# Residue replacements in an antibody Fv against a Chloroflexota transposase

The target is a transposase from Chloroflexota, possibly a single domain of it: MQTVADYWVEQGIEQGIEQGIEQGIEQGIAQGLQETVLDILSVRFDDVPLEIEEAVVAVDDVDRLRYLRRQAVLAVELDEFASLLMKE

The starting Fv, numbered sequentially along each chain, is: VH: EVQLVESGGGVVQPGGSLRLSCVASGFTFSNYSMNWVRQAPGKGLEWVAFVKYNLGIKYYAESVRGRFTISRDDSKNTVFLQMDSLRPEDTAIYYCAKDSRPPGIVRFTNLFDHWGQGTLVTVSS VL: QSALTQPASVSGSPGQSITISCTGTSSFDIDRRGVSWYRQHPGEAPKAIIFDTNKRPSGISNRFSGSKFGNTASLTISGLQAEDEADYYCAAPVSRHTLLFGGGTKVTVL

Predicted complex (target, then binder):
Amino acid sequence: MQTVADYWVEQGIEQGIEQGIEQGIEQGIAQGLQETVLDILSVRFDDVPLEIEEAVVAVDDVDRLRYLRRQAVLAVELDEFASLLMKE
Amino acid sequence: EVQLVESGGGVVQPGGSLRLSCVASGFTFSNYSMNWVRQAPGKGLEWVAFVKYNLGIKYYAESVRGRFTISRDDSKNTVFLQMDSLRPEDTAIYYCAKDSRPPGIVRFTNLFDHWGQGTLVTVSS
Amino acid sequence: QSALTQPASVSGSPGQSITISCTGTSSFDIDRRGVSWYRQHPGEAPKAIIFDTNKRPSGISNRFSGSKFGNTASLTISGLQAEDEADYYCAAPVSRHTLLFGGGTKVTVL
Repeated sequence: MQTVADYWVEQGIEQGIEQGIEQGIEQGIAQGLQETVLDILSVRFDDVPLEIEEAVVAVDDVDRLRYLRRQAVLAVELDEFASLLMKE
Repeated sequence: EVQLVESGGGVVQPGGSLRLSCVASGFTFSNYSMNWVRQAPGKGLEWVAFVKYNLGIKYYAESVRGRFTISRDDSKNTVFLQMDSLRPEDTAIYYCAKDSRPPGIVRFTNLFDHWGQGTLVTVSS
Repeated sequence: QSALTQPASVSGSPGQSITISCTGTSSFDIDRRGVSWYRQHPGEAPKAIIFDTNKRPSGISNRFSGSKFGNTASLTISGLQAEDEADYYCAAPVSRHTLLFGGGTKVTVL
């Protein structure tokens, strides 16, 4: 019997195989950075609106995500981060 | 086999306190976020509280914010709900529910894939 | 009171198909949200039957299907059976961490 957890694991494995090892590693880094950015925002600002969460998850460029990770730490308020998120 | 077993329910007077526990087995507990969901008699489901795996990030329904505290002890595979300043409207069956998403999954498809049997909390004088 | 509106009850005869709706509001629009569905038999805990709008967990009959059009999600039960008599709840994420449940629909098999 497959569970919902098995579904999520299987999707990750199949995606890695179909896209090659290099692309799979880059996608994994991007997903980890997306979660890190969102976690930092949650710790600092409590509730993060769904719109901001969706916008962060839509960013798949690793360099952009590293920039946003730094800005999630540095922004004074959530609106400042949101403005930086929407610039590019 | 994933199992979630709640305990700690009972009868308490308004203003009183209770601490619920949910012991988990059958999965790597420390990798998954956990939730409490309640159901008042004859009513629907209401999400109550969330504790994330990693970093201890917590969220609460507005109806319980400031009165309830969720926590987890990964060494005991247990999630807790400390309920203070209880009110009659807190009377419900309280379910422990597992988030389906493993670490690193950031999709917005929150699914509670496993639920405990529930523990009854009655707040009355 | 919930931002997700379900009919209070739906009924059908054995073998028929029924559909349960789940509609958001203008301030809680579900068009962009993955809807999940939970079945609860009397005296039992809820059980997930649909996630991400139209996907079935392992062990869930293909008689259950989900769909969404605009601000309304639907759960369809085909080949209705006596065991389908239960309460059904839709849910949609408020955030990536929290869910909002609909008010529930009692399904009666005639």

Every structure and outcome here is a computed prediction, untested by experiment.

## Isoleucine in place of heavy Leu55, arginine in place of heavy Thr109

Leu55 lies in CDR-H2 and Thr109 in CDR-H3, and neither has assignable contacts because the starting pose is uncertain. When both replacements enter the binder, predicted affinity rises, and the mutant becomes the incumbent, the best design so far. Ile55 rests against target Asp39, while Arg109 finds no lasting partner. Their contributions cannot be separated.

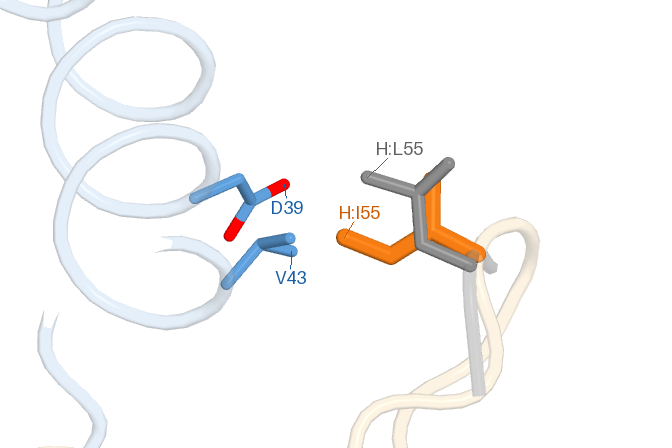
Isoleucine in place of heavy Leu55 near target Asp39 and Val43, with the old side chain gray, the new one orange and target residues blue. These views use one predicted model apiece and draw its polar contacts as dashes; the text goes by what most predictions agree on, which may be fewer bonds.

## Leucine in place of heavy Ile57, asparagine in place of light Arg96

Ile57, in CDR-H2, touches target Asp39 and Val43. Arg96, in CDR-L3, forms salt bridges with target Asp39 and Glu53 and hydrogen bonds to Leu38, Ser42 and Glu53. With these replacements, the complex is predicted to form about as readily, and the incumbent stays. Leu57 meets target Ser42 and Val43, and Asn96 merely leans on Glu53, suggesting that the arginine's polar network is dispensable.

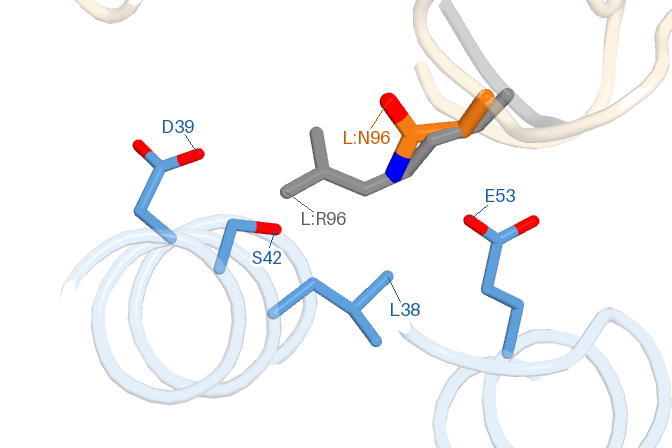
Asparagine in place of light Arg96, with target Leu38, Asp39, Ser42 and Glu53.

## Glutamate in place of light Ser95, tyrosine in place of light Arg96

In CDR-L3, Ser95 grazes target Glu53, beside the polar network of Arg96. For this pair, modelled binding gets much worse, and the mutant is dropped. No reliable pose emerges. Glutamate may be repelled by the acidic surface, although the bulky tyrosine could also be responsible.

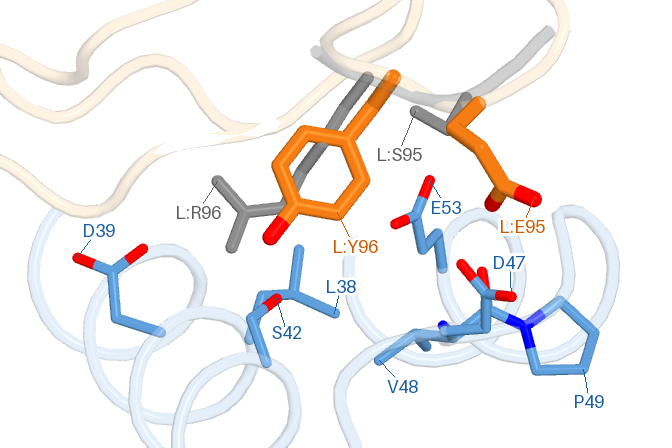
Glutamate and tyrosine in place of light Ser95 and Arg96, overlaid on the earlier pose near target Asp47 and Glu53.

## Tryptophan in place of light Arg32

Arg32, in CDR-L1, forms a salt bridge with target Glu54. Relative to the incumbent, predicted binding deteriorates sharply with tryptophan, which is rejected. The mutant cannot be placed with confidence, plausibly because a large neutral ring cannot replace the charge pairing.

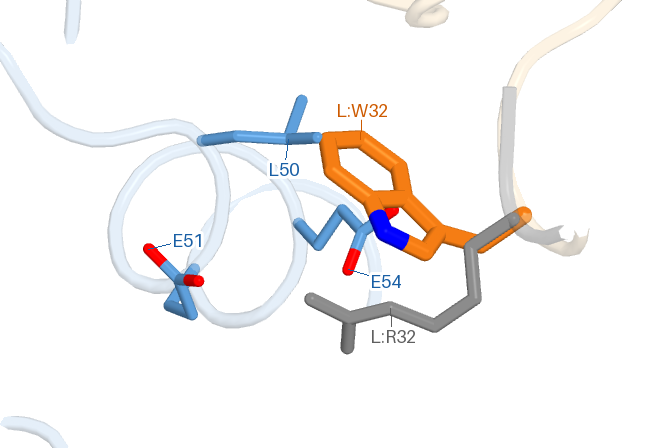
Tryptophan in place of light Arg32, overlaid on the earlier pose with target Leu50, Glu51 and Glu54.

## Lysine in place of heavy Arg107

Arg107, in CDR-H3, lies against target Val57. Computed engagement of the target by the lysine mutant persists essentially unchanged, and the incumbent stands. Lys107 makes no consistent contact, so the arginine's touch on Val57 probably matters little.

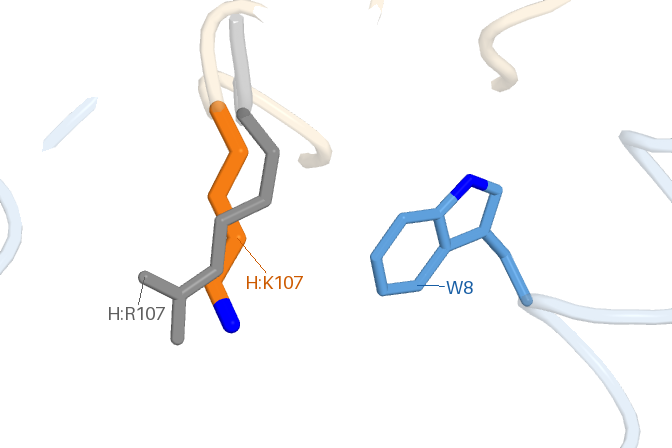
Lysine in place of heavy Arg107 near target Trp8, with the old binder overlaid on the new pose.

## Glutamine in place of light Arg96

Arg96 still bridges to target Asp39 and Glu53. When glutamine alone is put here, predicted affinity holds, and the incumbent is retained. Gln96 sits against target Leu38 and Glu53 without the salt bridges, while heavy Val106 loses target Val57. Positive charge appears unnecessary at this position.

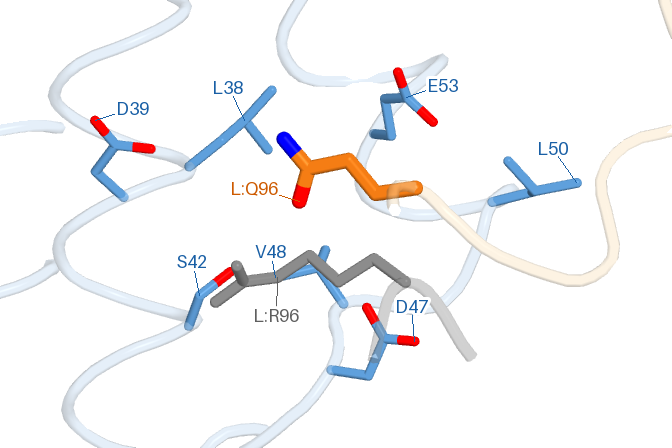
Glutamine in place of light Arg96, among target residues including Leu38, Asp39 and Glu53.

## Glutamate in place of light Arg33

Arg33, in CDR-L1, contacts target Leu50. If the binder takes glutamate here, the complex is expected to form far less readily, so arginine remains. The pose becomes uncertain. A carboxylate likely suits neither the hydrophobic Leu50 nor the target's nearby Glu51 and Glu54.

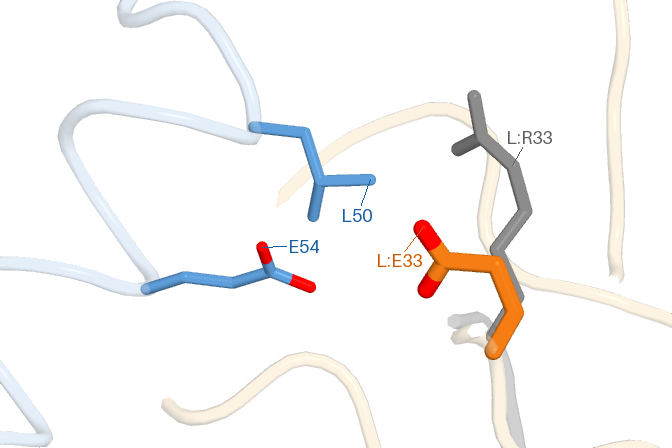
Glutamate in place of light Arg33, overlaid on the earlier pose with target Leu50 and Glu54.

## Tyrosine in place of both heavy Lys52 and heavy Phe108

Lys52, in CDR-H2, pairs with target Glu35 and Asp39, and Phe108, in CDR-H3, covers target Leu50, Glu53 and Glu54. With both tyrosines, modelled binding gets far worse, and neither is kept. No dependable pose results. Losing the lysine's charge is a plausible cause, but the added hydroxyl at 108 may also interfere.

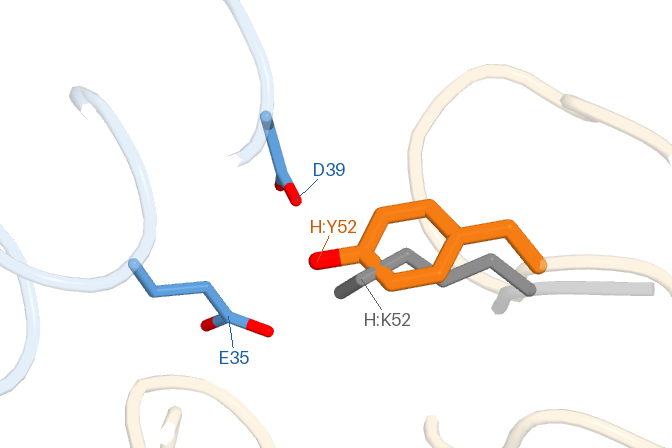
Tyrosine in place of heavy Lys52, overlaid on the earlier pose with target Glu35 and Asp39.

## Methionine in place of heavy Tyr53, aspartate in place of light Ser95

Tyr53, in CDR-H2, rests on and hydrogen bonds to target Glu35, whereas Ser95 only brushes target Glu53. Against the incumbent, predicted binding deteriorates greatly, and the mutant is discarded. Its placement is unresolved. Methionine lacks the tyrosine hydroxyl and aspartate brings negative charge toward an acidic patch, so either could account for the loss.

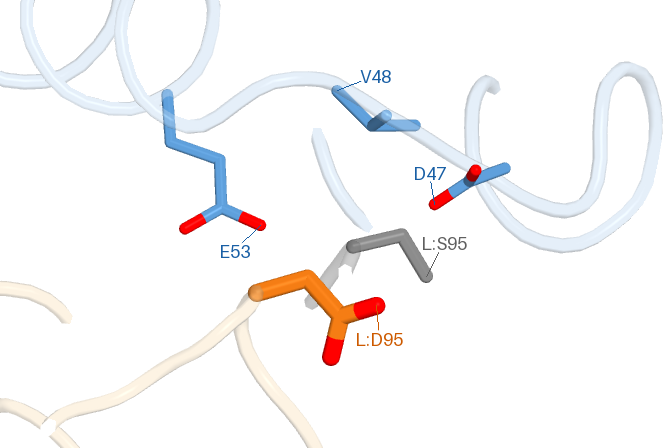
Aspartate in place of light Ser95, with target Asp47, Val48 and Glu53.

## Lysine in place of light Ser95

Ser95 has only its marginal contact with target Glu53. Computed engagement by the lysine mutant intensifies greatly, making it the incumbent. Lys95 lies along the target loop of Asp47, Val48 and Pro49. Light Arg96 gains a hydrogen bond between its backbone and that of target Val48, light Pro93 reaches target Leu50, and heavy Ile57 meets target Ser42, although heavy Lys52 and Tyr53 loosen their hold around target Glu35. The long side chain probably seats CDR-L3 against the loop, and its charge may suit the acidic surroundings even without a salt bridge.

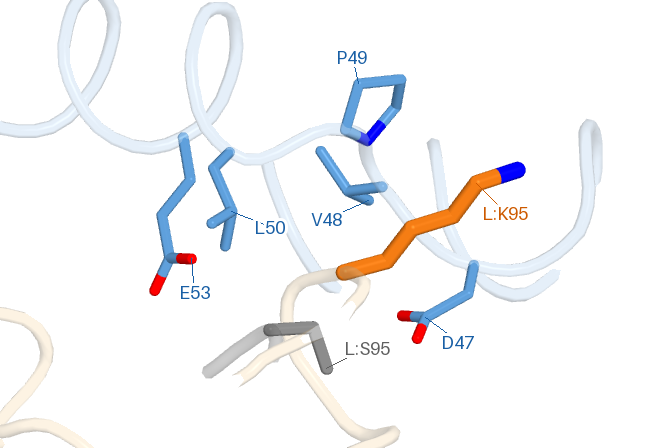
Lysine in place of light Ser95, with target Asp47, Val48, Pro49, Leu50 and Glu53.

## Leucine in place of heavy Val106, tyrosine in place of heavy Leu111, methionine in place of light Arg96

In CDR-H3, Val106 touches target Gln34, Glu35, Leu38 and Val57, while Leu111 has no stable contact. Arg96 now meets target Leu38 and Val48 and pairs with Glu53. When these replacements go in together, predicted affinity rises, and all are carried forward. Leu106 contacts target Glu35 and Val57, and Tyr111 finds no steady partner. Met96 gives up the salt bridge but keeps the packing and the backbone bond to target Val48. Its flexible, nonpolar chain may suit that site, though no single replacement can be credited.

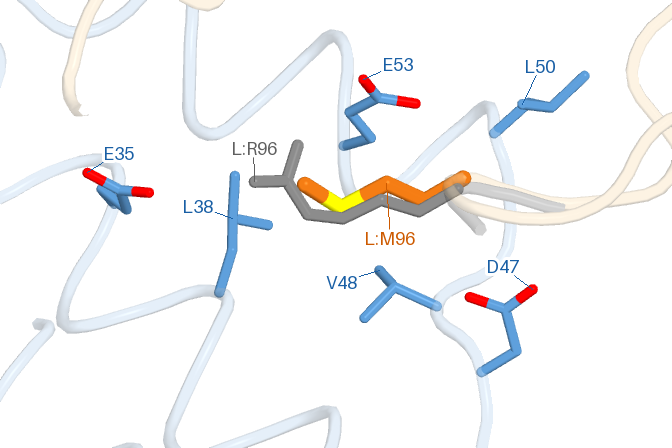
Methionine in place of light Arg96, among target residues including Leu38, Val48 and Glu53.

## Phenylalanine in place of light Arg33

Arg33 still touches only target Leu50. With phenylalanine, the complex is predicted to form more readily, and this mutant becomes the incumbent. The ring spreads across target Leu50, Glu51 and Glu54, and heavy Lys52 regains its salt bridge with target Glu35. Together with the glutamate result, this suggests that the position rewards nonpolar coverage and tolerates losing positive charge, but not acquiring negative charge.

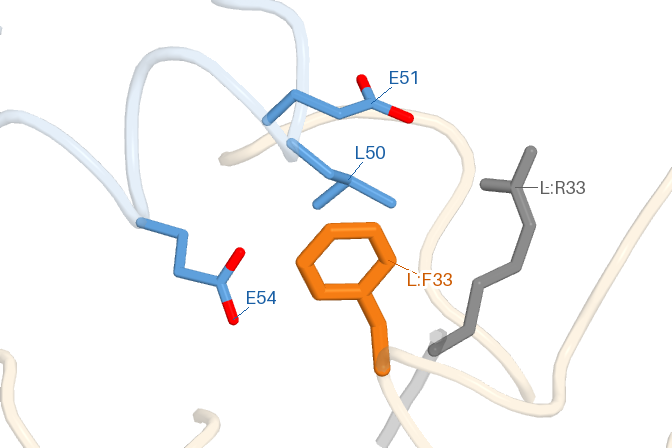
Phenylalanine in place of light Arg33, with target Leu50, Glu51 and Glu54.

## Leucine in place of heavy Ile55, serine in place of light Lys95

Ile55 rests on target Asp39, and Lys95 spans target Asp47 to Pro49. With both starting residues restored, modelled binding gets worse, and the incumbent stays. Leu55 adds target Val43, and heavy Asn54 hydrogen bonds to target Asp39. Ser95 bonds to target Asp47 but misses Val48 and Pro49, and light Thr98 loses its bonds to that aspartate. Reduced coverage of the loop is the likelier cause, given the earlier effect of lysine alone.

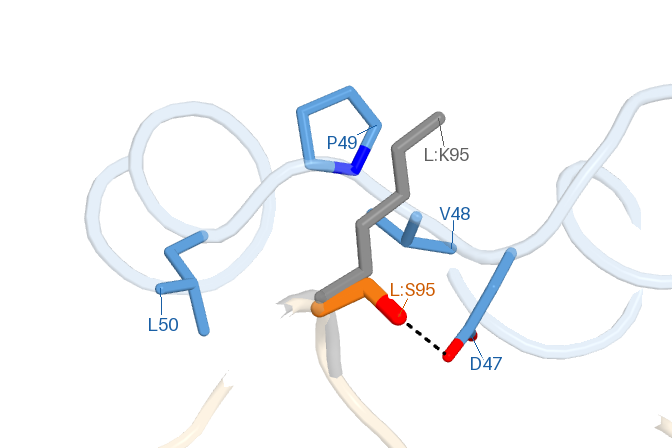
Serine in place of light Lys95, with target Asp47, Val48, Pro49 and Leu50.

## Serine in place of heavy Leu106, threonine in place of light Lys95

Leu106 contacts target Glu35 and Val57, while Lys95 lines the target loop. Relative to the incumbent, predicted binding deteriorates markedly, and both replacements are rejected. Ser106 makes no lasting contact, and Thr95 reaches only target Asp47. Heavy Ile105 picks up target Gln34, Glu35 and Val57, but heavy Lys52 and Tyr53 lose ground at Glu35. Both new side chains may be too short, though their shares of the loss are unknown.

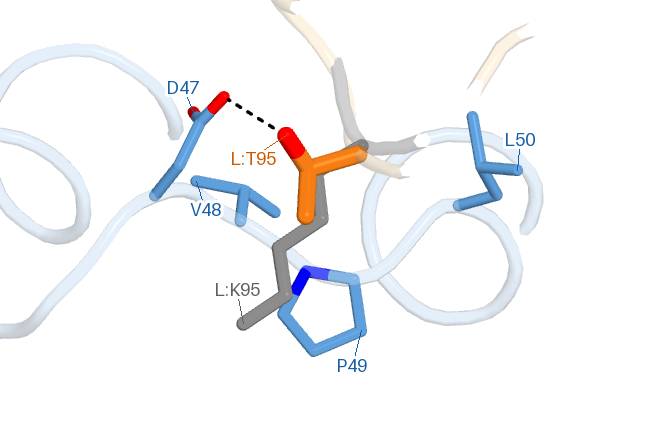
Threonine in place of light Lys95, with target Asp47, Val48, Pro49 and Leu50.

## Glutamate in place of heavy Ile105

Ile105, in CDR-H3, just skims target Gln31. Computed engagement by the glutamate mutant wanes steeply, and isoleucine is retained. Glu105 has no steady partner. Heavy Arg101 and Arg109 lose their salt bridges to target Glu53, while heavy Ile57 and Tyr59 shift toward target Ser42 and its neighbors. The old contact hardly explains so large an effect, but the added charge may disturb CDR-H3 against the acidic surface.

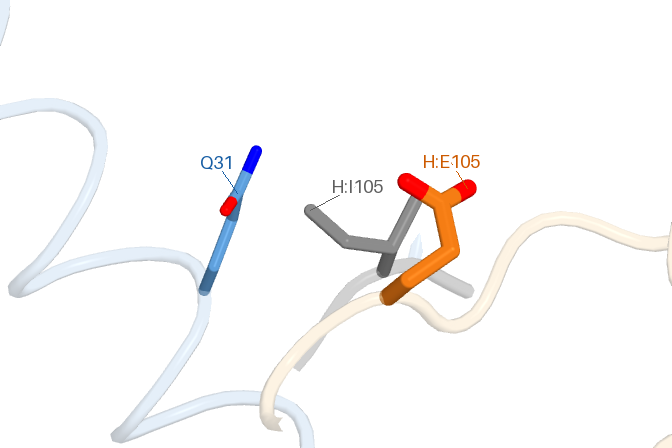
Glutamate in place of heavy Ile105, with target Gln31.

## The resulting design

The best design is the incumbent established by phenylalanine in place of light Arg33. It carries heavy Ile55, Leu106, Arg109 and Tyr111 with light Phe33, Lys95 and Met96, has a confidently modelled interface, and is predicted to bind far better than the start.

Its sequence is: VH: EVQLVESGGGVVQPGGSLRLSCVASGFTFSNYSMNWVRQAPGKGLEWVAFVKYNIGIKYYAESVRGRFTISRDDSKNTVFLQMDSLRPEDTAIYYCAKDSRPPGILRFRNYFDHWGQGTLVTVSS VL: QSALTQPASVSGSPGQSITISCTGTSSFDIDRFGVSWYRQHPGEAPKAIIFDTNKRPSGISNRFSGSKFGNTASLTISGLQAEDEADYYCAAPVKMHTLLFGGGTKVTVL

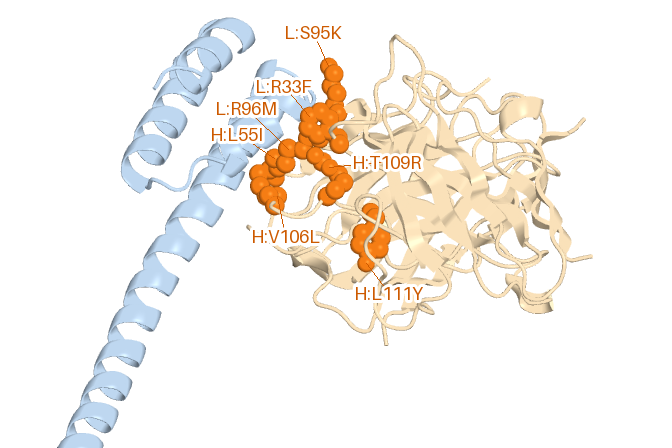
The whole complex, with the target pale blue, the binder pale orange and side chains that differ from the start as orange spheres.

## What the target asks of a binder

The predictions favor positive side chains opposite the acidic helices. Heavy Lys52 pairs with target Glu35 and Asp39, heavy Arg101 and Arg109 with target Glu53, and light Arg32 with target Glu54. Heavy Tyr53 and the backbone of heavy Gly104 add hydrogen bonds to target Glu35.

At the target's Asp47 to Pro49 loop, they favor a long, basic residue at light 95, supported by hydrogen bonds from light His97 and Thr98 to Asp47. Light 96 needs no charge, and methionine there covers target Leu38 and Val48. An aromatic ring at light 33 suits target Leu50, and an aliphatic residue at heavy 106 appears to suit target Val57.

The predictions disfavor acidic replacements at light 33 and heavy 105, and probably at light 95. They also argue against tryptophan at light 32 and, less certainly, against shortening light 95 or heavy 106 or giving up heavy Lys52 or Tyr53.